# Mutating a nanobody against Coenzyme PQQ synthesis D

The target was Coenzyme PQQ synthesis D from Pseudomonadota, a small protein involved in making the cofactor pyrroloquinoline quinone. The site combined an acidic helical face, a neighbouring nonpolar patch, a strand running into a loop and short helix, and a second, acidic loop.

Target sequence: MINISDSTSVKLSSQFRFQWEEAQQSFVLLYPEGMIQLSASAGEILNRCQQQITIAEIISDLQTAFAEADPNELAADVREFIQEANDQAWLEIKHQKL

Starting nanobody: DVQLVESGGGLVQAGGSLRLSCAASGFTFRLYDMYWGRQAPGKGREWVSGINSNNGNTAYASSVKGRFTISRDNAKNTLYLQMNNLKPEDTALYYCVKQRANLYSVLIVDLDRAYWGQGTQVTVSS

A model of the two together, with the target as the first chain:
Amino acid sequence: MINISDSTSVKLSSQFRFQWEEAQQSFVLLYPEGMIQLSASAGEILNRCQQQITIAEIISDLQTAFAEADPNELAADVREFIQEANDQAWLEIKHQKL
Amino acid sequence: DVQLVESGGGLVQAGGSLRLSCAASGFTFRLYDMYWGRQAPGKGREWVSGINSNNGNTAYASSVKGRFTISRDNAKNTLYLQMNNLKPEDTALYYCVKQRANLYSVLIVDLDRAYWGQGTQVTVSS
Repeated sequence: MINISDSTSVKLSSQFRFQWEEAQQSFVLLYPEGMIQLSASAGEILNRCQQQITIAEIISDLQTAFAEADPNELAADVREFIQEANDQAWLEIKHQKL
Repeated sequence: DVQLVESGGGLVQAGGSLRLSCAASGFTFRLYDMYWGRQAPGKGREWVSGINSNNGNTAYASSVKGRFTISRDNAKNTLYLQMNNLKPEDTALYYCVKQRANLYSVLIVDLDRAYWGQGTQVTVSS
């Protein structure tokens, strides 16, 4: 439907609370009806989405933090994650008006 | 590039043991859940075991539970499968498996959306 590009800005939906859970040893998303246990890679990506940020900025930050990873594979993983998370309504996409 | 290189397979008599290893590169190993899969001759691919990156929790297919142990060493980027009390029906090509980026920490992988290694052959004679 709406195309997502590296210039697209995203932010974690206000319906979720992002936090670390010691009992689960993972990041989680809390919402009124439950809790989502995140993968470690999802937690790293969403940790950078707590304020508005572009996809390009997320990729650049992660490439710096995880220099051992193939940078093109990491970027592809981030883009795929963002699409799937948006499909699940975890993210708010910031659109330019006018 | 993502690379997964399995080793440790071989021919073993029923009741024997083997230890499989998978050397991983091209991604940040400690951030990903990892899995073993297998494919017996003339059969489809089968999930065997998974291990979480977060908490080290494990799960096993019912056919191997109690006999196989999955483990990982994040410092060495290596995944292991200790296989004890092997049976002829364990004969298969064994694969190290990494899922693509995913939303959830899961112990069972969608095999159609995963990176597979080249495999290491395990043959159990009766």

Numbering runs sequentially along each chain, not by an antibody scheme. All structures here were modelled, and the binding effects are estimates that have not been tested experimentally.

Initially, the binder's CDR3 lay against the target's Ser39, acidic helix and Phe81/Trp90 patch, while CDR1 reached from the target's Ser41 to Asp70. Each trial mutated the best design so far, called the template. Mutations always refer to the binder.

## CDR3 along the target's Gln37 to Ser39

Trial 1 introduced Q99R/N102H in CDR3, and the predicted hold on the target was firmer than the starting design's. His102 kept the backbone hydrogen bond to the target's Ser39 and added packing against it. Position 99 had no stable contact before or after, although arginine's charge may suit this acidic surface. The binder's Arg113 lost its salt bridge to Glu84. Both mutations were carried forward.

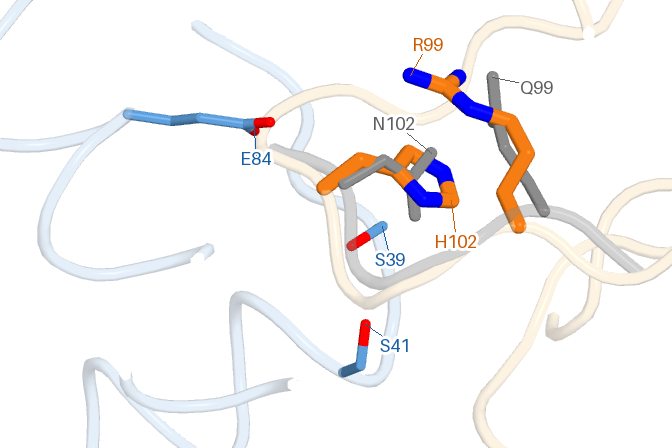
N102H and Q99R near the target's Ser39, Ser41 and Glu84, with old side chains gray, new ones orange and target residues blue. Each close-up shows one of several predicted models, with close polar atoms joined by dashes; only those that persist from model to model count as bonds in the text.

In trial 2, D33N/S105N was expected to surpass the template in binding. Ser105 had only grazed the target's Gln37, Leu38 and Ser39, whereas the longer Asn105 rested against them. CDR1 position 33 made no lasting contact either way, but removing a negative charge may have helped. The binder's Tyr104 also gained a hydrogen bond to Gln88. This became the template.

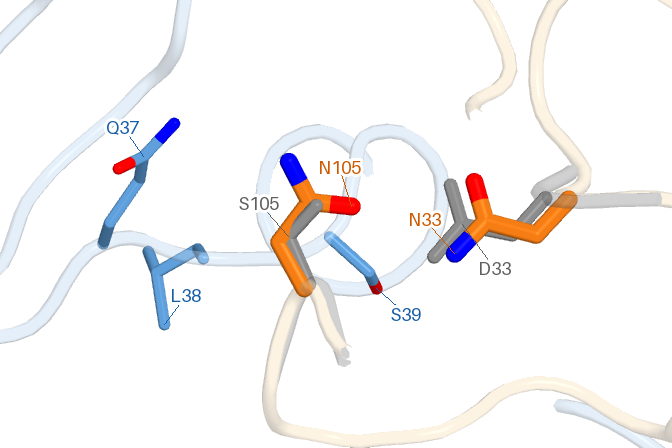
S105N and D33N with the target's Gln37, Leu38 and Ser39.

## The acidic helix and the loop before it

Trial 3 combined F27D/N54H/A101N/H102K, and the modelled hold was far looser. The variant could not be placed reliably, so its contacts are unknown. In the template, binder residues Phe27 and Asn54 were peripheral, Ala101 sat against the target's Asp77, and His102 bonded to Ser39. Crowding at 101, or a new carboxylate near the target's Glu68, might have contributed. The template stayed.

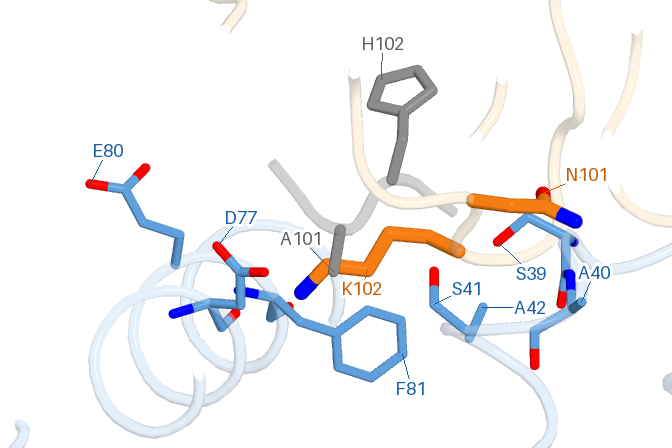
A101N and H102K laid onto the earlier pose, with the target's Ser39 to Ala42, Asp77, Glu80 and Phe81.

G26V/R100K, in trial 4, was predicted to make the binder much less potent at binding and was dropped. Val26 in CDR1 kept the backbone bond to the target's Asp70 and added packing there. Lys100 still touched Glu80 but lost arginine's salt bridge to it and its contact with Asp77. The binder's Thr28 also lost its hydrogen bond to Glu68, and new bonds elsewhere apparently did not compensate.

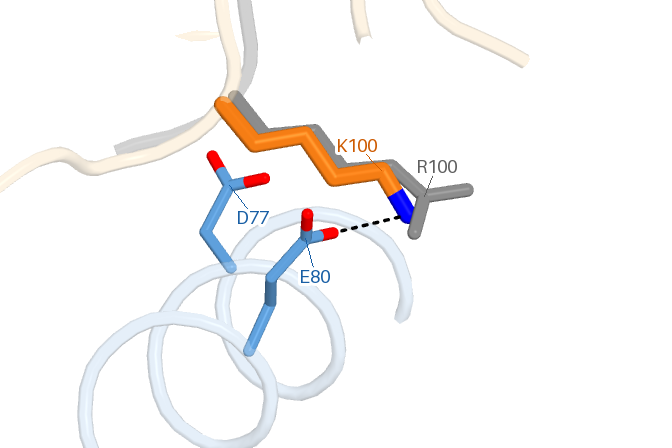
R100K beside the target's Asp77 and Glu80.

With T28F/R30Y/N105S/Y115W, the trial 5 variant was expected to fall far short of the template. Phe28 extended the packing to the target's Ala69 but could not replace threonine's hydrogen bond to Glu68. Trp115 likewise lost tyrosine's bond to Glu73, and position 30 stayed marginal. Ser105 retained only Gln37, and the binder's Leu103 lost its backbone bond to Ser39. Added aromatic bulk seemed a poor exchange for these polar contacts, and nothing was kept.

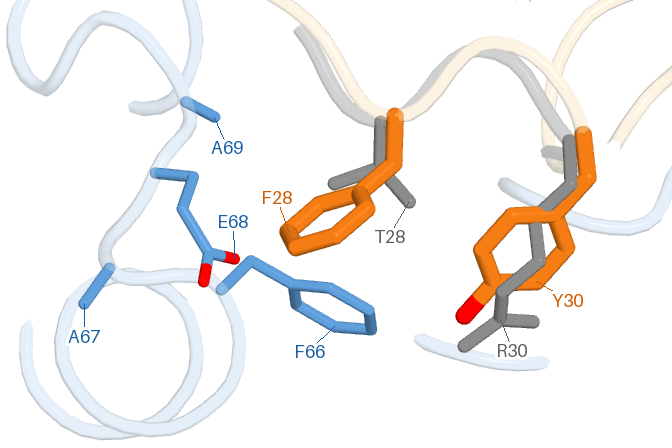
T28F and R30Y beside the target's Phe66, Ala67, Glu68 and Ala69.

## The CDR3 tip and its surroundings

Trial 6 tested A101K/Y104W, and the computed grip was much looser, with no dependable binding mode. The binder's Ala101 had touched the target's Asp77, while Tyr104 had lain against Ile36 and Trp90 and bonded to Gln88. Lysine looks attractive beside an acidic helix, but either enlarged side chain may have lacked room. The pair was discarded.

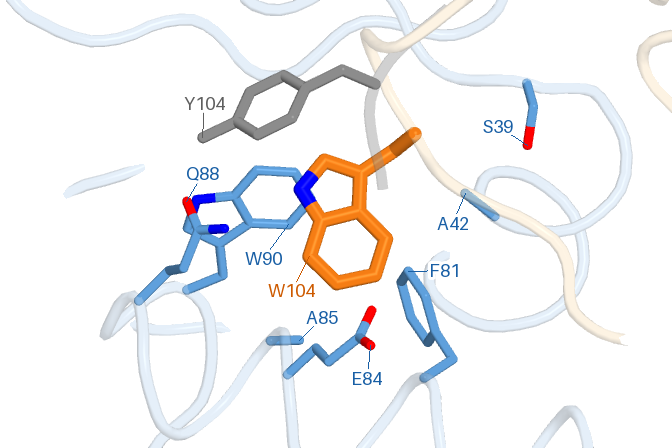
Y104W with the target's Ser39, Ala42, Phe81, Glu84, Ala85, Gln88 and Trp90.

In trial 7, T28R/Y32I/N54V/Y104E was predicted to leave the binder far less potent, and its placement was again uncertain. The mutations removed the hydroxyls through which the binder's Thr28, Tyr32 and Tyr104 had bonded to the target's Glu68, Asp77 and Gln88, and altered the peripheral Asn54. Glu104 also added negative charge against an already acidic target. No single cause could be separated out, and the template stood.

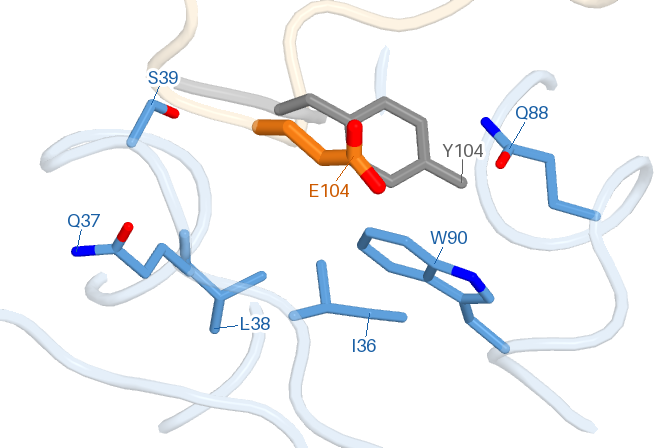
Y104E with the target's Ile36 to Ser39, Gln88 and Trp90.

Trial 8 brought N55D/H102N/I108Y/D110S, and the variant was expected to outdo the template. Restored Asn102 kept the backbone bond to the target's Ser39, so histidine was not needed for it. Asp55 in CDR2 lost a faint contact with Gln37, and positions 108 and 110 had no stable contacts before or after.

The binder's Tyr32, Arg100 and Ala101 gained packing against Asp77, Ala76 and Glu80, respectively, although Arg100 lost its Glu80 salt bridge and Asn105 its Ser39 contact. The benefit may have been indirect, through loop shape. All four mutations entered the template.

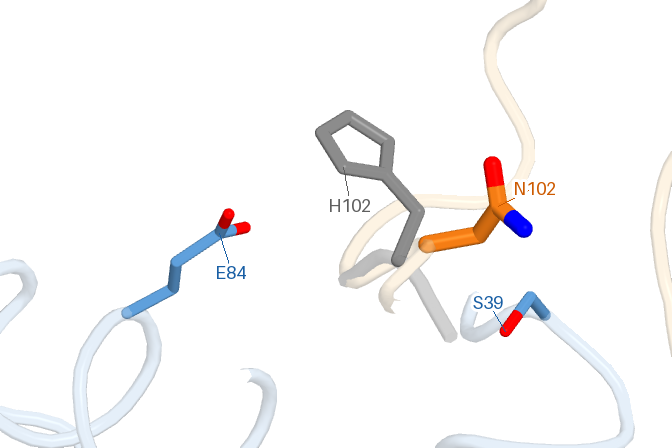
H102N with the target's Ser39 and Glu84.

After L103K/N105I in trial 9, the predicted hold was far looser and the binder sat differently. Leu103 had bonded to the backbone of the target's Ser39 and nestled among Phe81, Glu84, Gln88 and Trp90, whereas Lys103 merely brushed Glu73. Ile105 lost asparagine's packing and backbone bond with Gln37. The cost of burying a charge between aromatic rings is a plausible explanation. Neither mutation was kept.

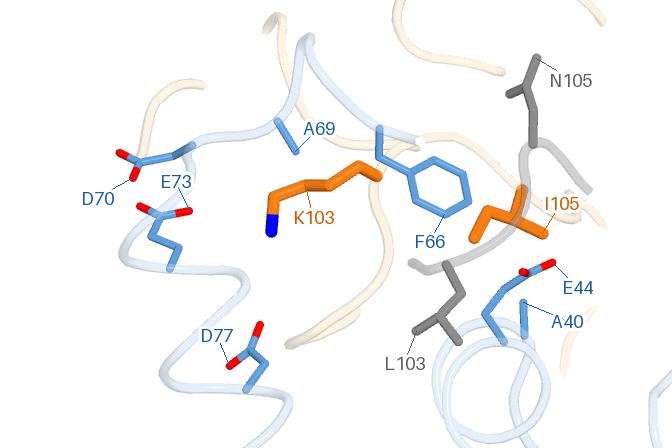
L103K and N105I with the old binder laid onto the new pose, near the target's Ala40, Glu44, Phe66, Ala69, Asp70, Glu73 and Asp77.

Trial 10, R100K/N102A, was predicted to cut binding potency sharply and was set aside. In this template, Arg100 formed salt bridges with the target's Glu73 and Asp77 and bonded to the Glu73 backbone. Lys100 engaged only Glu80, while Ala102 preserved the backbone bond to Ser39. Together with trial 4, this suggested that arginine's broad guanidinium group spans the helix better than lysine's amine, though neither trial isolated that swap.

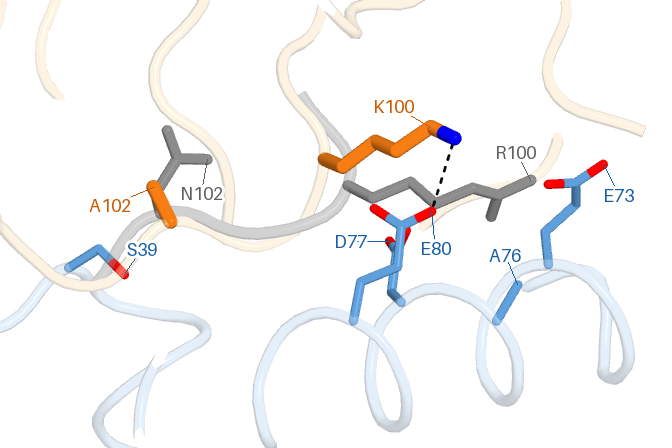
R100K and N102A with the target's Ser39, Glu73, Ala76, Asp77 and Glu80.

## Aromatic side chains around the target's Ser39

Given R30Y/N33Y in CDR1, the trial 11 variant was expected to trail the template by a wide margin. Tyr30 only skimmed the target's Phe66, while Tyr33 pressed against Ser39, which asparagine had hardly reached. However, the binder's Leu31 and Tyr32 lost their packing on Ser41, and Leu103 lost Gln88. The added bulk may have unsettled its neighbours. The template was unchanged.

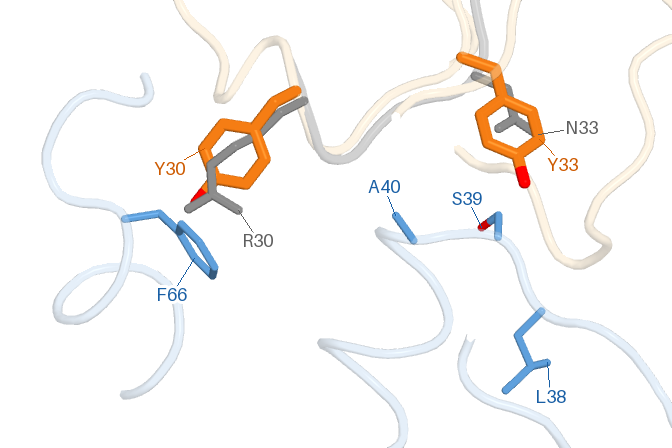
N33Y and R30Y with the target's Leu38, Ser39, Ala40 and Phe66.

Trial 12 tried G26A/L103F, giving a much looser modelled hold. Both positions kept their backbone bonds, to the target's Asp70 and Ser39 respectively, and Phe103 even added Ala85 to leucine's contacts. The binder's Tyr32 lost packing on Asp77 and Tyr104 lost its Gln88 bond, but those changes hardly explain so large a drop. The pair was rejected.

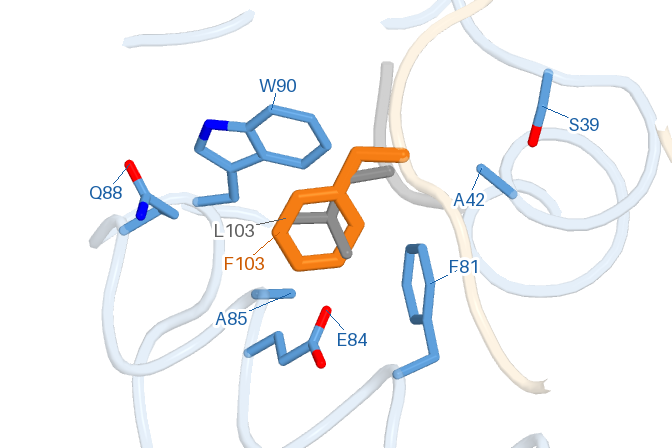
L103F with the target's Ser39, Ala42, Phe81, Glu84, Ala85, Gln88 and Trp90.

In trial 13, Y104S/Y115L was predicted to make the binder more potent at binding. Ser104 gave up tyrosine's contacts with the target's Trp90 and Gln88 and only grazed Ile36 to Ser39, while Leu115 lost the hydrogen bond to Glu73. Elsewhere, the binder's Ser53 gained a bond to the Ala40 backbone and Ala101 reached Glu84. Smaller side chains may have let the loops seat better. Both mutations were adopted.

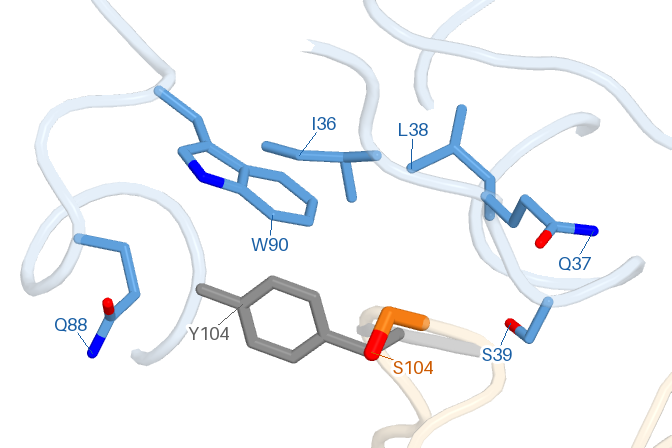
Y104S with the target's Ile36 to Ser39, Gln88 and Trp90.

With R99Q/S104Y/N105G/L115Y, trial 14 was expected to fall well below the template. The restored tyrosines recovered their hydrogen bonds, but Gln99 lacked the salt bridge that Arg99 now made with the target's Glu84. Gly105 kept the backbone bond to Gln37 without the packing. The binder's Arg100 gained a Glu80 salt bridge while losing Ala76 and the Glu73 backbone. Poorer engagement of the helix may have outweighed the gains, and the variant was dropped.

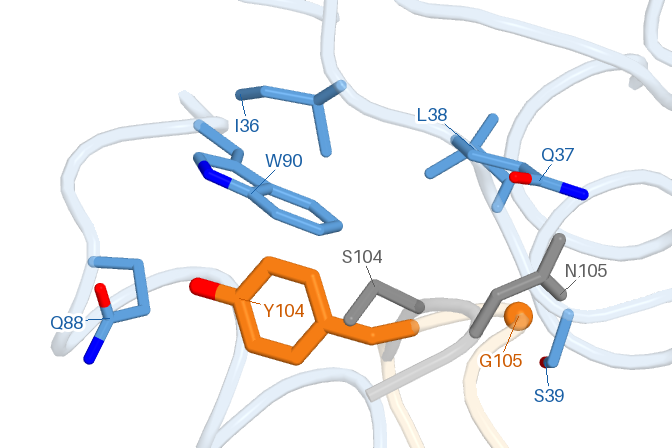
S104Y and N105G with the target's Ile36 to Ser39, Gln88 and Trp90.

## Leucine contacts in CDR3 and CDR1

Trial 15 combined R30I/L103K/S104Y/N105I, and the predicted hold was far weaker, with no trustworthy placement. Binder positions 30 and 104 had been marginal contacts, but Leu103 had occupied the target's Phe81/Trp90 patch and Asn105 had held Gln37. The shared L103K/N105I pair from trial 9 was the likeliest cause. The template remained.

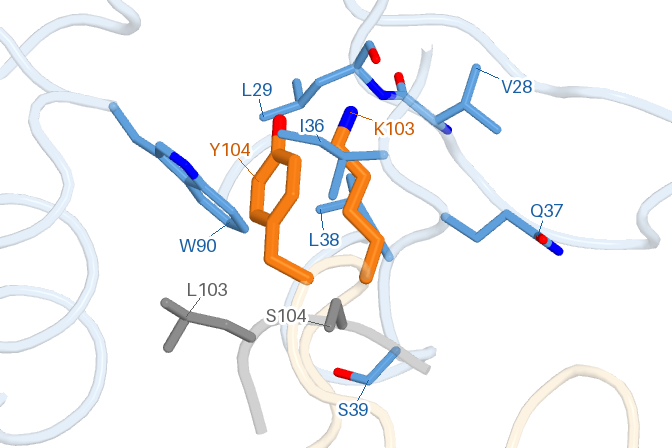
L103K and S104Y laid onto the earlier pose, with the target's Val28, Leu29, Ile36 to Ser39 and Trp90.

L31F/S53N, in trial 16, was predicted to lower binding potency greatly and was not retained. Phe31 kept contact with the target's Ser41 and Phe66 but traded Ala40 and Glu44 for Leu74. Asn53 lost serine's bond to the Ala40 backbone. The binder shifted, with its Thr28 now bonding to Asp77 and its Asp1 releasing Asp70. The larger residues probably fitted poorly against this short helix.

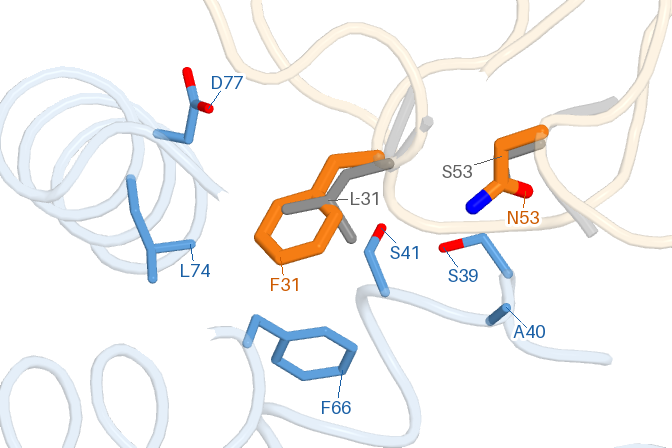
L31F and S53N with the old binder laid onto the new pose, near the target's Ser39 to Ser41, Phe66, Leu74 and Asp77.

## The whole interface

The best design came from trial 13 and carried D33N/N55D/Q99R/Y104S/S105N/I108Y/D110S/Y115L. It was predicted to bind far better than the starting nanobody, with a confidently modelled interface.

Final sequence: DVQLVESGGGLVQAGGSLRLSCAASGFTFRLYNMYWGRQAPGKGREWVSGINSNDGNTAYASSVKGRFTISRDNAKNTLYLQMNNLKPEDTALYYCVKRRANLSNVLYVSLDRALWGQGTQVTVSS

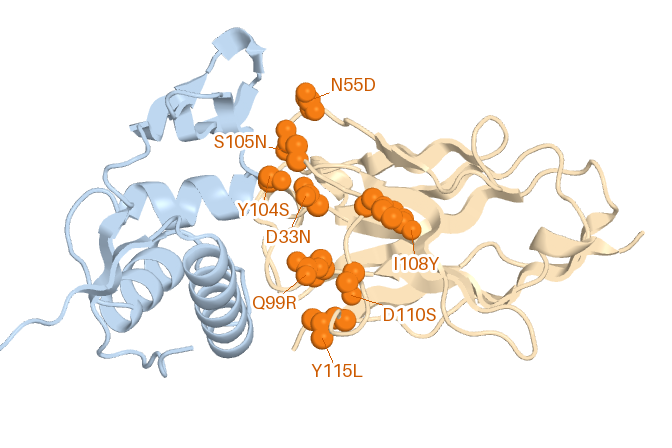
The final complex, with the target pale blue, the binder pale orange and side chains that differ from the start as orange spheres.

The predictions favored positive charge along the target's acidic helix: the binder's Lys98 paired with Asp77, Arg99 with Glu84, Arg100 with Glu73 and Asp77, and Arg113 with Glu80. They favored medium-sized nonpolar side chains at binder positions 103 and 31, with leucines against the target's Phe81/Trp90 and Ala40/Phe66, and a small alanine at 101.

Polar contacts completed the preferred fit. The binder's Thr28, Tyr32 and Ser53 offered hydroxyls to the target's Glu68, Asp77 and Ala40 backbone. Backbone bonds joined binder Gly26 to target Asp70, Asn102 and Leu103 to Ser39, and Asn105 to Gln37. Tyrosines at 104 and 115 were dispensable.

Since mutations always came in groups, the warnings are inferences. The predictions argued against lysine at 100 or 103, replacing Gly26 or Asn105, and extra bulk at 28, 31, 33, 53, 101 or 103, even where it added contacts.